Nanobody swaps at a loop site on RidA

An aspartate in a loop of the bacterial enamine deaminase RidA is the focus of this site, engaged by the starting nanobody through both its side chain and its backbone. All structures here are computed, and every verdict on binding is a prediction drawn from them, not a measurement.

Target sequence: MISTEKVAATDGTWAQVTRKGNLIFISGQVALDKAGNLVGQGDFEAQARQCLDNLVDVLKAAGGSLKDLMMITVFVKDMAQRPIFARVRDGYFRANPPASTIVEIKRLFMDEVLLEVNGIAVLD

Starting binder: EVQLVESGGGLVQAGGSLRLFCAASGFTVSDYYIAWLRQAPGKRREWVALIKTSGSTKYADSVKDRFTISRDNAKNTVSLQMNSLKPEDTAIYFCARSEGGWLPLWGQGTQVTVSS

Predicted complex (target, then binder):
């Protein structure tokens, strides 16, 4: 199981990131820091930044980087926040934007979590 | 008020056994998945074992067949029986409560030292 201390630990029933050959599959990242504390309560932009930072860290643990990220799916509780996500995302993916879907959902694993982002990366 | 407290750590010779305890307060231990994790000096934190609400268990390959996680609902504790201990098992051991697959609640840890 690929792991890193730079993101929150799991209970072992699922993996933050998996790799087979040159394919990397990334579980949904939420705005938890490595200690498991929510970053940016009530602050969508802060949560979006923490989600993408976590995504970068799990990518690195699997041997990749953001330029290898080919696809993301973004789950938000409020679609009105889409323009903020787009601005934050563009700062991370300037040269190499991934395929992207954003959807509004009813619930994430806790009410204070405002978004979740998963993805697929391909090396080389 | 909600907390986990580990105990039972200590110094033990290689090949020996040790039992760790994780006491829960402020919640019922059988309502949650409870995990054991460990961190050795200079190494990454490592998941060790899990007990689910059903009582079913899961183990890391490195400890499978040597360690046993169990739950005592009457005492509101989870324990980790560690047999055939190796120097590589030397670490601070933590128990943690799972919420939605994440571990937001941790104890402060108990040291296990296995001498050769």
């Amino acid at each position: 199981m690929i792991s890193t201390e730079k993101v929150a630990a799991t209970d072992g029933t699922w993996a933050q990131v998996t790799r087979k050959g040159n394919l990397i599959f990334i579980s949904g990242q939420v705005a938890l820091d490595k200690a498991g504390n929510l970053v940016g309560q009530g602050d969508f932009e802060a949560q979006a930044r923490q989600c993408l930072d976590n995504l970068v860290d799990v990518l690195k643990a699997a041997g990749g980087s953001l330029k290898d990220l080919m696809m993301i799916t973004v789950f938000v509780k409020d679609m009105a926040q889409r323009p903020i996500f787009a601005r934050v995302r563009d700062g991370y993916f300037r040269a190499n934007p991934p395929a992207s879907t954003i959807v509004e959902i009813k619930r994430l694993f806790m009410d204070e979590v405002l978004l979740e982002v998963n993805g697929i990366a391909v090396l080389d | 008020e909600v907390q986990l407290v580990e105990s039972g750590g200590g110094l033990v010779q290689a090949g020996g056994s040790l039992r760790l305890f994780c006491a829960a307060s402020g919640f019922t231990v059988s309502d949650y998945y409870i995990a054991w994790l460990r961190q050795a000096p200079g190494k990454r934190r490592e998941w060790v074992a899990l007990i689910k609400t059903s009582g079913s268990t899961k183990y890391a390959d490195s400890v499978k067949d040597r360690f046993t996680i169990s739950r005592d609902n009457a005492k509101n504790t989870v324990s980790l029986q560690m047999n055939s201990l190796k120097p590589e098992d030397t670490a601070i051991y933590f128990c943690a409560r799972s919420e939605g697959g994440w571990l937001p609640l941790w104890g402060q840890g108990t040291q296990v030292t296995v001498s050769s």

Numbering runs sequentially along each chain and follows no antibody scheme. The aspartate is target D11, met by binder W47, S98, G101 and L103. Nearby, binder W102 rests on a largely hydrophobic target patch that includes W14, V30, L32 and F109. Every swap is made in the binder and judged against the incumbent, the best design so far.

G101->F in CDR3 is predicted to strongly disfavor binding. The glycine's backbone hydrogen-bonds to target D11 and W14, whereas the variant has no reliable placement. Glycine allows backbone shapes that are costly for other residues, which may matter here.

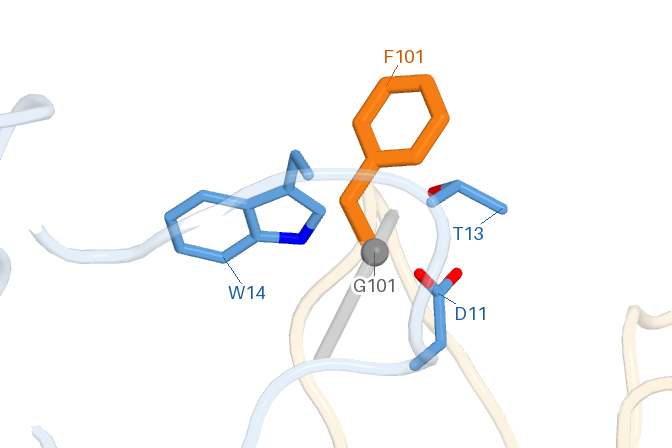
G101->F beside target D11, T13 and W14, with the old side chain gray, the new one orange and target residues blue. In every panel, a dashed line is a polar contact in that particular model; a bond that most other predictions lack is treated as absent in the text.

Scoring L50->E/L103->I suggests much poorer binding. L50 in CDR2 only grazes target D11 and T13, while L103 in CDR3 lies along target A9, T10 and D11. The new contacts are uncertain. Glutamate may repel the aspartate, or the branched isoleucine may fit badly.

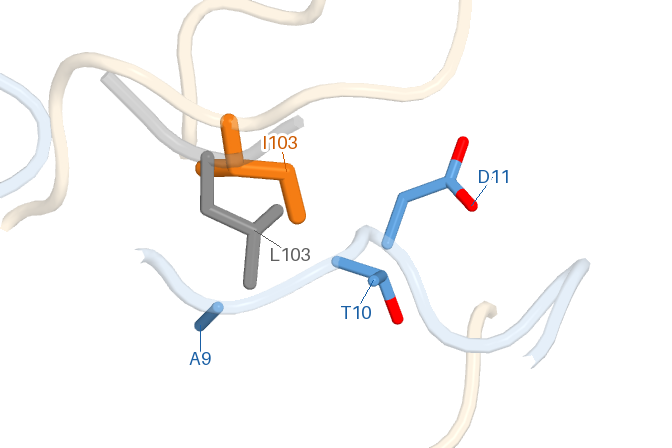
L103->I beside target A9, T10 and D11.

When A35->R/L103->V is introduced, the modelled complex is far weaker, with no dependable geometry. A35 in CDR1 has no consistent target contact, so arginine may crowd the binder itself. Valine also shortens the side chain covering target A9 to D11, and either swap could be responsible.

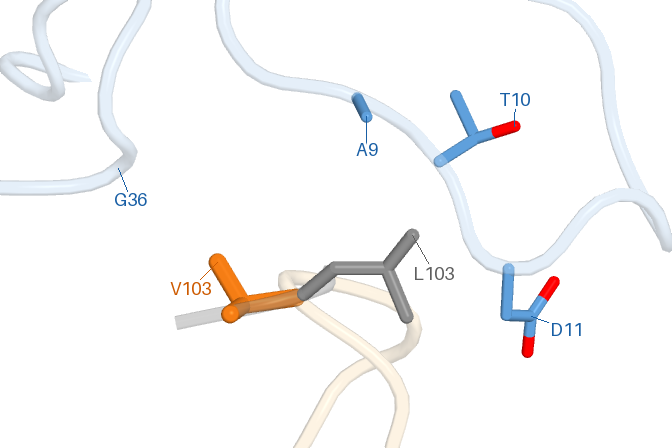
L103->V beside target A9, T10, D11 and G36.

S98->V/L103->F in CDR3 heavily disfavors predicted binding. Valine lacks the hydroxyl with which S98 can hydrogen-bond to target D11, and phenylalanine may be too bulky for the leucine's place along the same loop. The variant cannot be placed with confidence, so both explanations are inferences.

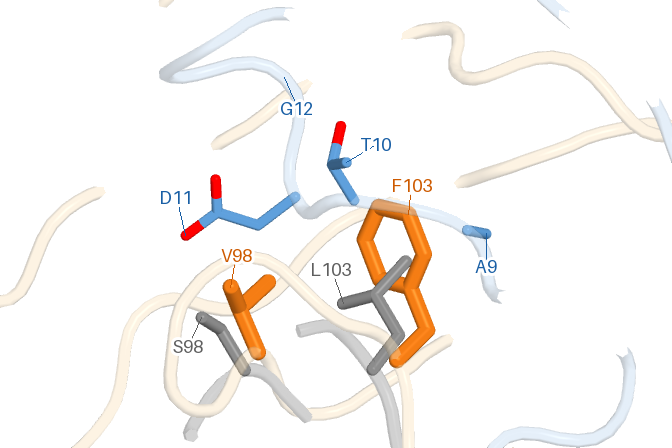
S98->V/L103->F laid onto the incumbent's pose, beside target A9 to G12.

Scoring K58->M in CDR2 suggests better binding. The lysine's hydrogen bond to the backbone of target G12 gives way to methionine packing against target T13, whose methyl group plausibly suits a nonpolar neighbor. In the binder framework, R44 gains contact with target A61, and R45 gains hydrogen bonds to target S3 and V7. This variant becomes the incumbent.

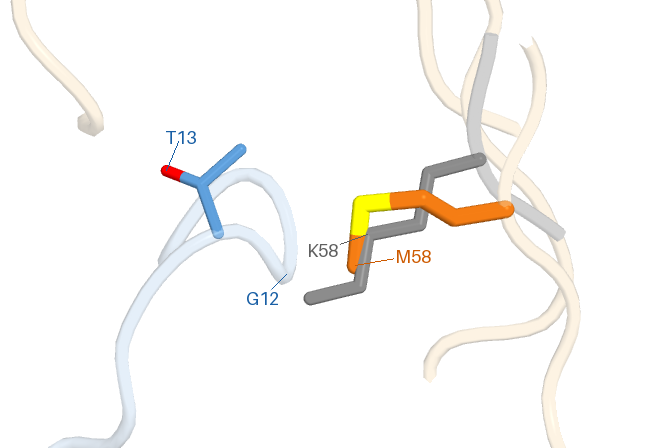
K58->M beside target G12 and T13.

With M58->W/S98->R, the predicted complex is far weaker and its arrangement uncertain. Tryptophan puts a rigid ring where flexible methionine meets target T13. Arginine could in principle pair with target D11, but it may not fit the space from which the small serine bonds to that residue.

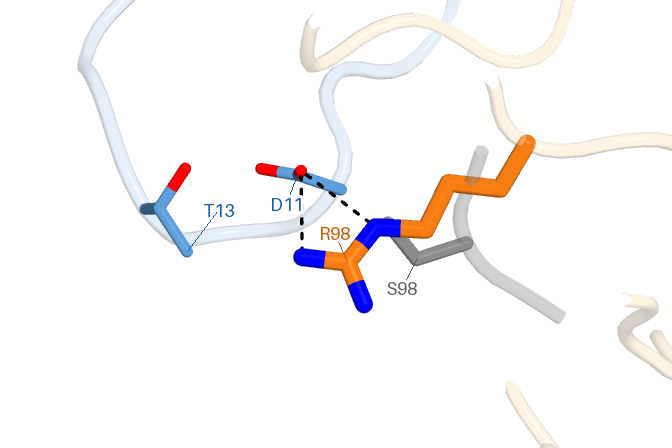
S98->R beside target D11 and T13.

Y33->D/L50->V is expected to disfavor binding sharply. In the incumbent, Y33 of CDR1 leans on target T13 and L50 on target D11. No trustworthy structure emerges, but both swaps shorten contacting side chains, and the new aspartate probably brings a like charge near target D11.

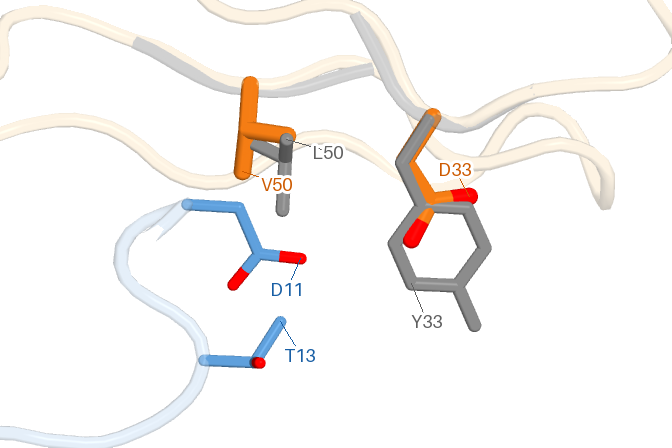
Y33->D/L50->V laid onto the incumbent's pose, beside target D11 and T13.

Scoring W102->F/P104->T in CDR3 points to better binding. Phenylalanine keeps the tryptophan's contacts with target A8, W14, V30 and L32, and trades target Q16 for F109, which the tryptophan no longer reaches in the incumbent. Threonine touches target G36, where proline has no steady partner. Binder R44 and R45 also rearrange, leaving target A61 and V7 and hydrogen-bonding to target S3 and E5 respectively. Neither swap can be credited alone, and both are carried forward.

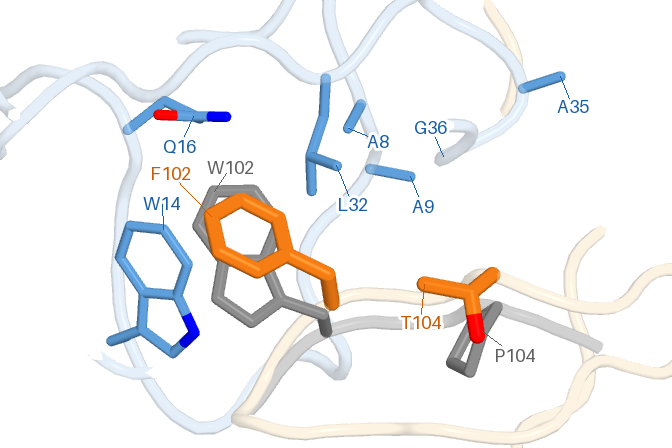
W102->F/P104->T beside target A8, W14, Q16, L32 and G36.

When S98->R/F102->Y is introduced, the computed complex is far weaker and has no settled pose. Tyrosine adds a hydroxyl at the hydrophobic patch, and arginine again displaces the serine bonded to target D11. Both variants carrying that arginine fare badly, which makes it the likelier cause.

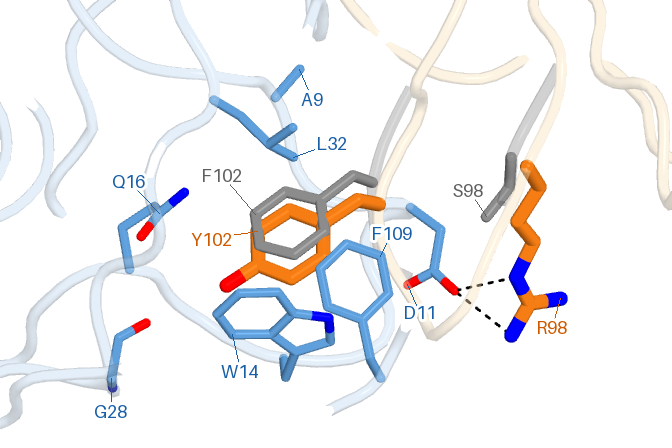
S98->R/F102->Y beside target D11, W14, L32 and F109.

Y33->R/E99->Q is predicted to favor binding. Where tyrosine simply rests against target T13, arginine hydrogen-bonds to it and forms a salt bridge with target D11. In CDR3, glutamine settles against target F109, which the glutamate only brushes, while binder F102 loses touch with target A8. Both swaps make the binder more positive, which may suit the aspartate, and they enter the incumbent together.

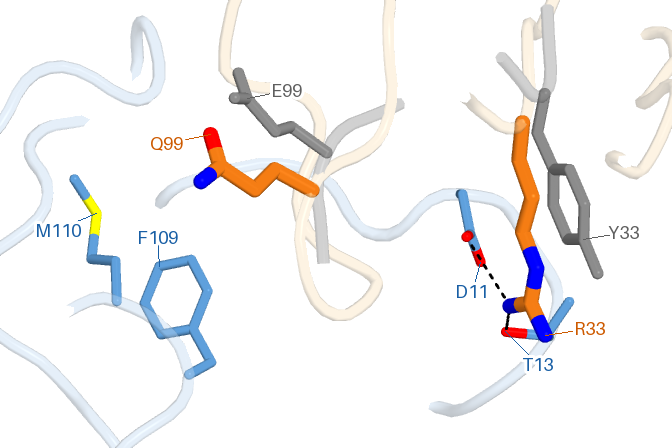
Y33->R/E99->Q beside target D11, T13, F109 and M110.

Scoring T104->Y suggests poorer binding. Tyrosine touches target G36 just as threonine does, so the larger ring finds no new partner. Binder Q39 gains a hydrogen bond to target E5, but binder Q99 comes off target F109, which may contribute to the decline.

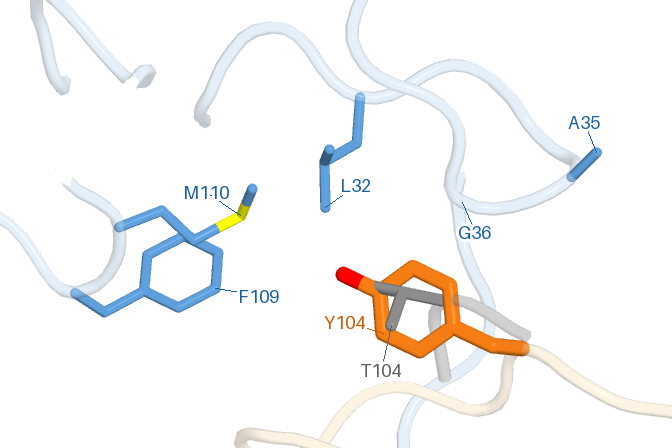
T104->Y beside target L32, A35, G36 and F109.

When G101->F is introduced into the present incumbent, the modelled complex is far weaker. The backbone hydrogen bonds to target D11 and W14 survive, the ring lies against that tryptophan, and binder F102 regains target A8. However, binder L50 and Q99 lose their contacts with target D11 and F109. These changes do not readily explain so large a drop, and strain in the loop is one possibility.

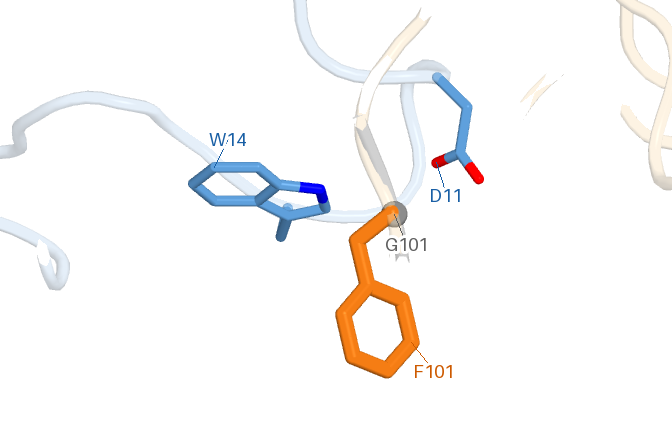
G101->F beside target D11 and W14.

L50->K/F102->V greatly disfavors computed binding and leaves no credible placement. Valine is probably too short to span target W14, V30, L32 and F109 as the ring does. Lysine offers a charge complementary to target D11, but it may be awkward to bury in the leucine's place, with binder R33 already paired there.

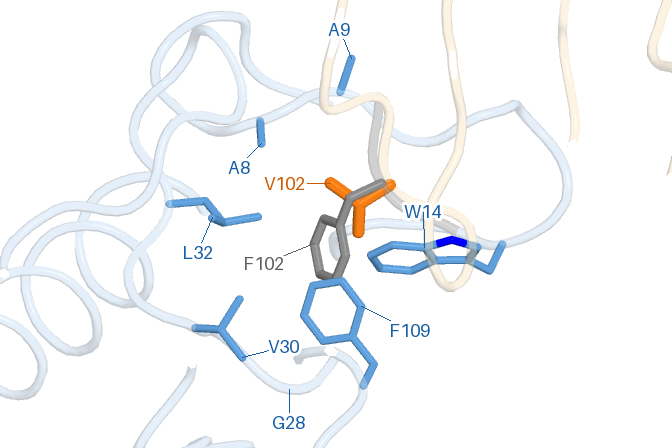
F102->V beside target W14, V30, L32 and F109.

Scoring F102->Y/T104->L suggests essentially unchanged binding, so the incumbent stays. Tyrosine covers the same patch and adds target A8, and leucine keeps the contact with target G36, while binder L50 and Q99 lose their packing. This tolerance of tyrosine adds to the suspicion that S98->R drives the earlier loss.

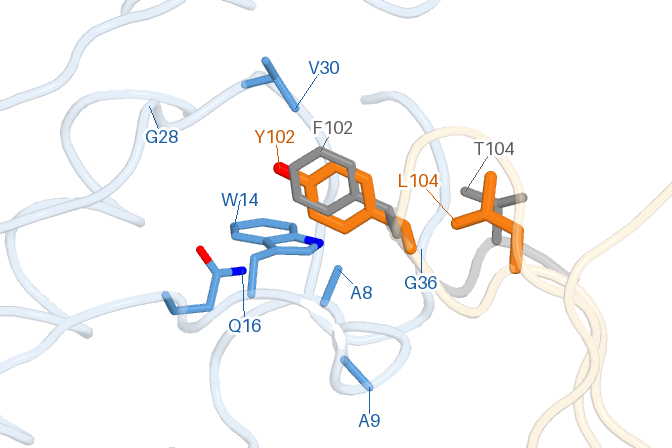
F102->Y/T104->L beside target A8, W14, V30 and G36.

With L50->F/T104->N, the predicted complex is much weaker. Phenylalanine sits against target T13 instead of D11, and asparagine still meets target G36. Binder F102 regains target A8 as binder Q99 leaves target F109. A ring at position 50 may disturb the fit around the aspartate, though its effect is not isolated.

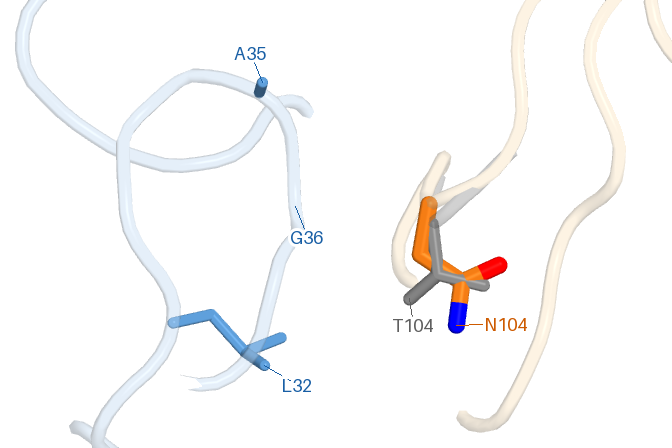
T104->N beside target L32, A35 and G36.

G101->I/F102->L is predicted to disfavor binding severely, and its contacts cannot be read reliably. Isoleucine would restrict the backbone that bonds to target D11 and W14, in keeping with the other replacements of this glycine. Leucine also removes the flat aromatic face from the hydrophobic patch.

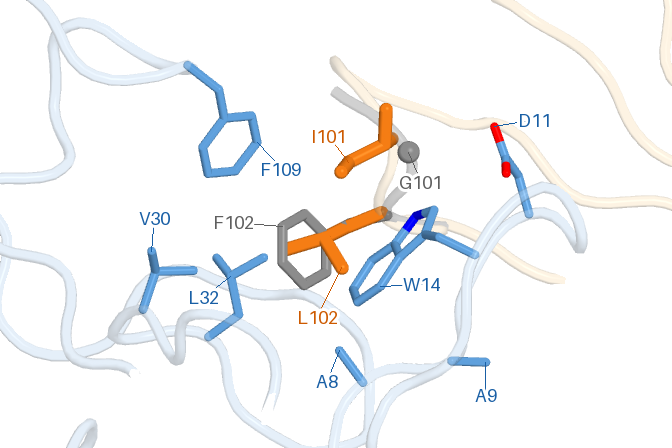
G101->I/F102->L beside target D11, W14, V30, L32 and F109.

The best design overall carries Y33->R/K58->M/E99->Q/W102->F/P104->T. It is predicted to bind far better than the starting nanobody, with a confidently modelled interface.

Final binder: EVQLVESGGGLVQAGGSLRLFCAASGFTVSDYRIAWLRQAPGKRREWVALIKTSGSTMYADSVKDRFTISRDNAKNTVSLQMNSLKPEDTAIYFCARSQGGFLTLWGQGTQVTVSS

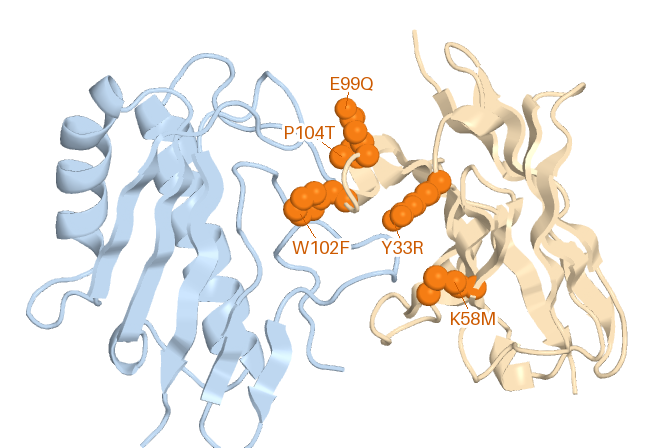
The whole final complex, with the target pale blue, the binder pale orange and the side chains that differ from the start as orange spheres.

The predictions favor a binder that surrounds target D11: arginine at binder position 33 for a salt bridge, a small hydrogen-bonding serine at 98, glycine at 101 for backbone pairing, and W47, L50 and L103 packed around it. The evidence is most direct for the glycine, since positions 33, 50, 98 and 103 change only alongside other swaps and W47 is never varied. At the target patch of W14, V30, L32 and F109, they favor an aromatic ring at binder position 102, with phenylalanine retained and tyrosine apparently tolerated.

Around that core, the favored design sets a neutral glutamine at 99 against target F109 and a modest threonine at 104 against target G36, while framework R44, R45 and W106 hold target S3, E5 and A9. Methionine is preferred to lysine at 58, although its contact with target T13 is not a steady feature of the final interface. The predictions argue against bulky replacements for binder G101 and against tyrosine at 104. More tentatively, because the swaps come in pairs, they discourage acidic side chains near target D11, arginine at 35 or 98, aliphatic residues at 102, and replacing the leucine at 50 or 103.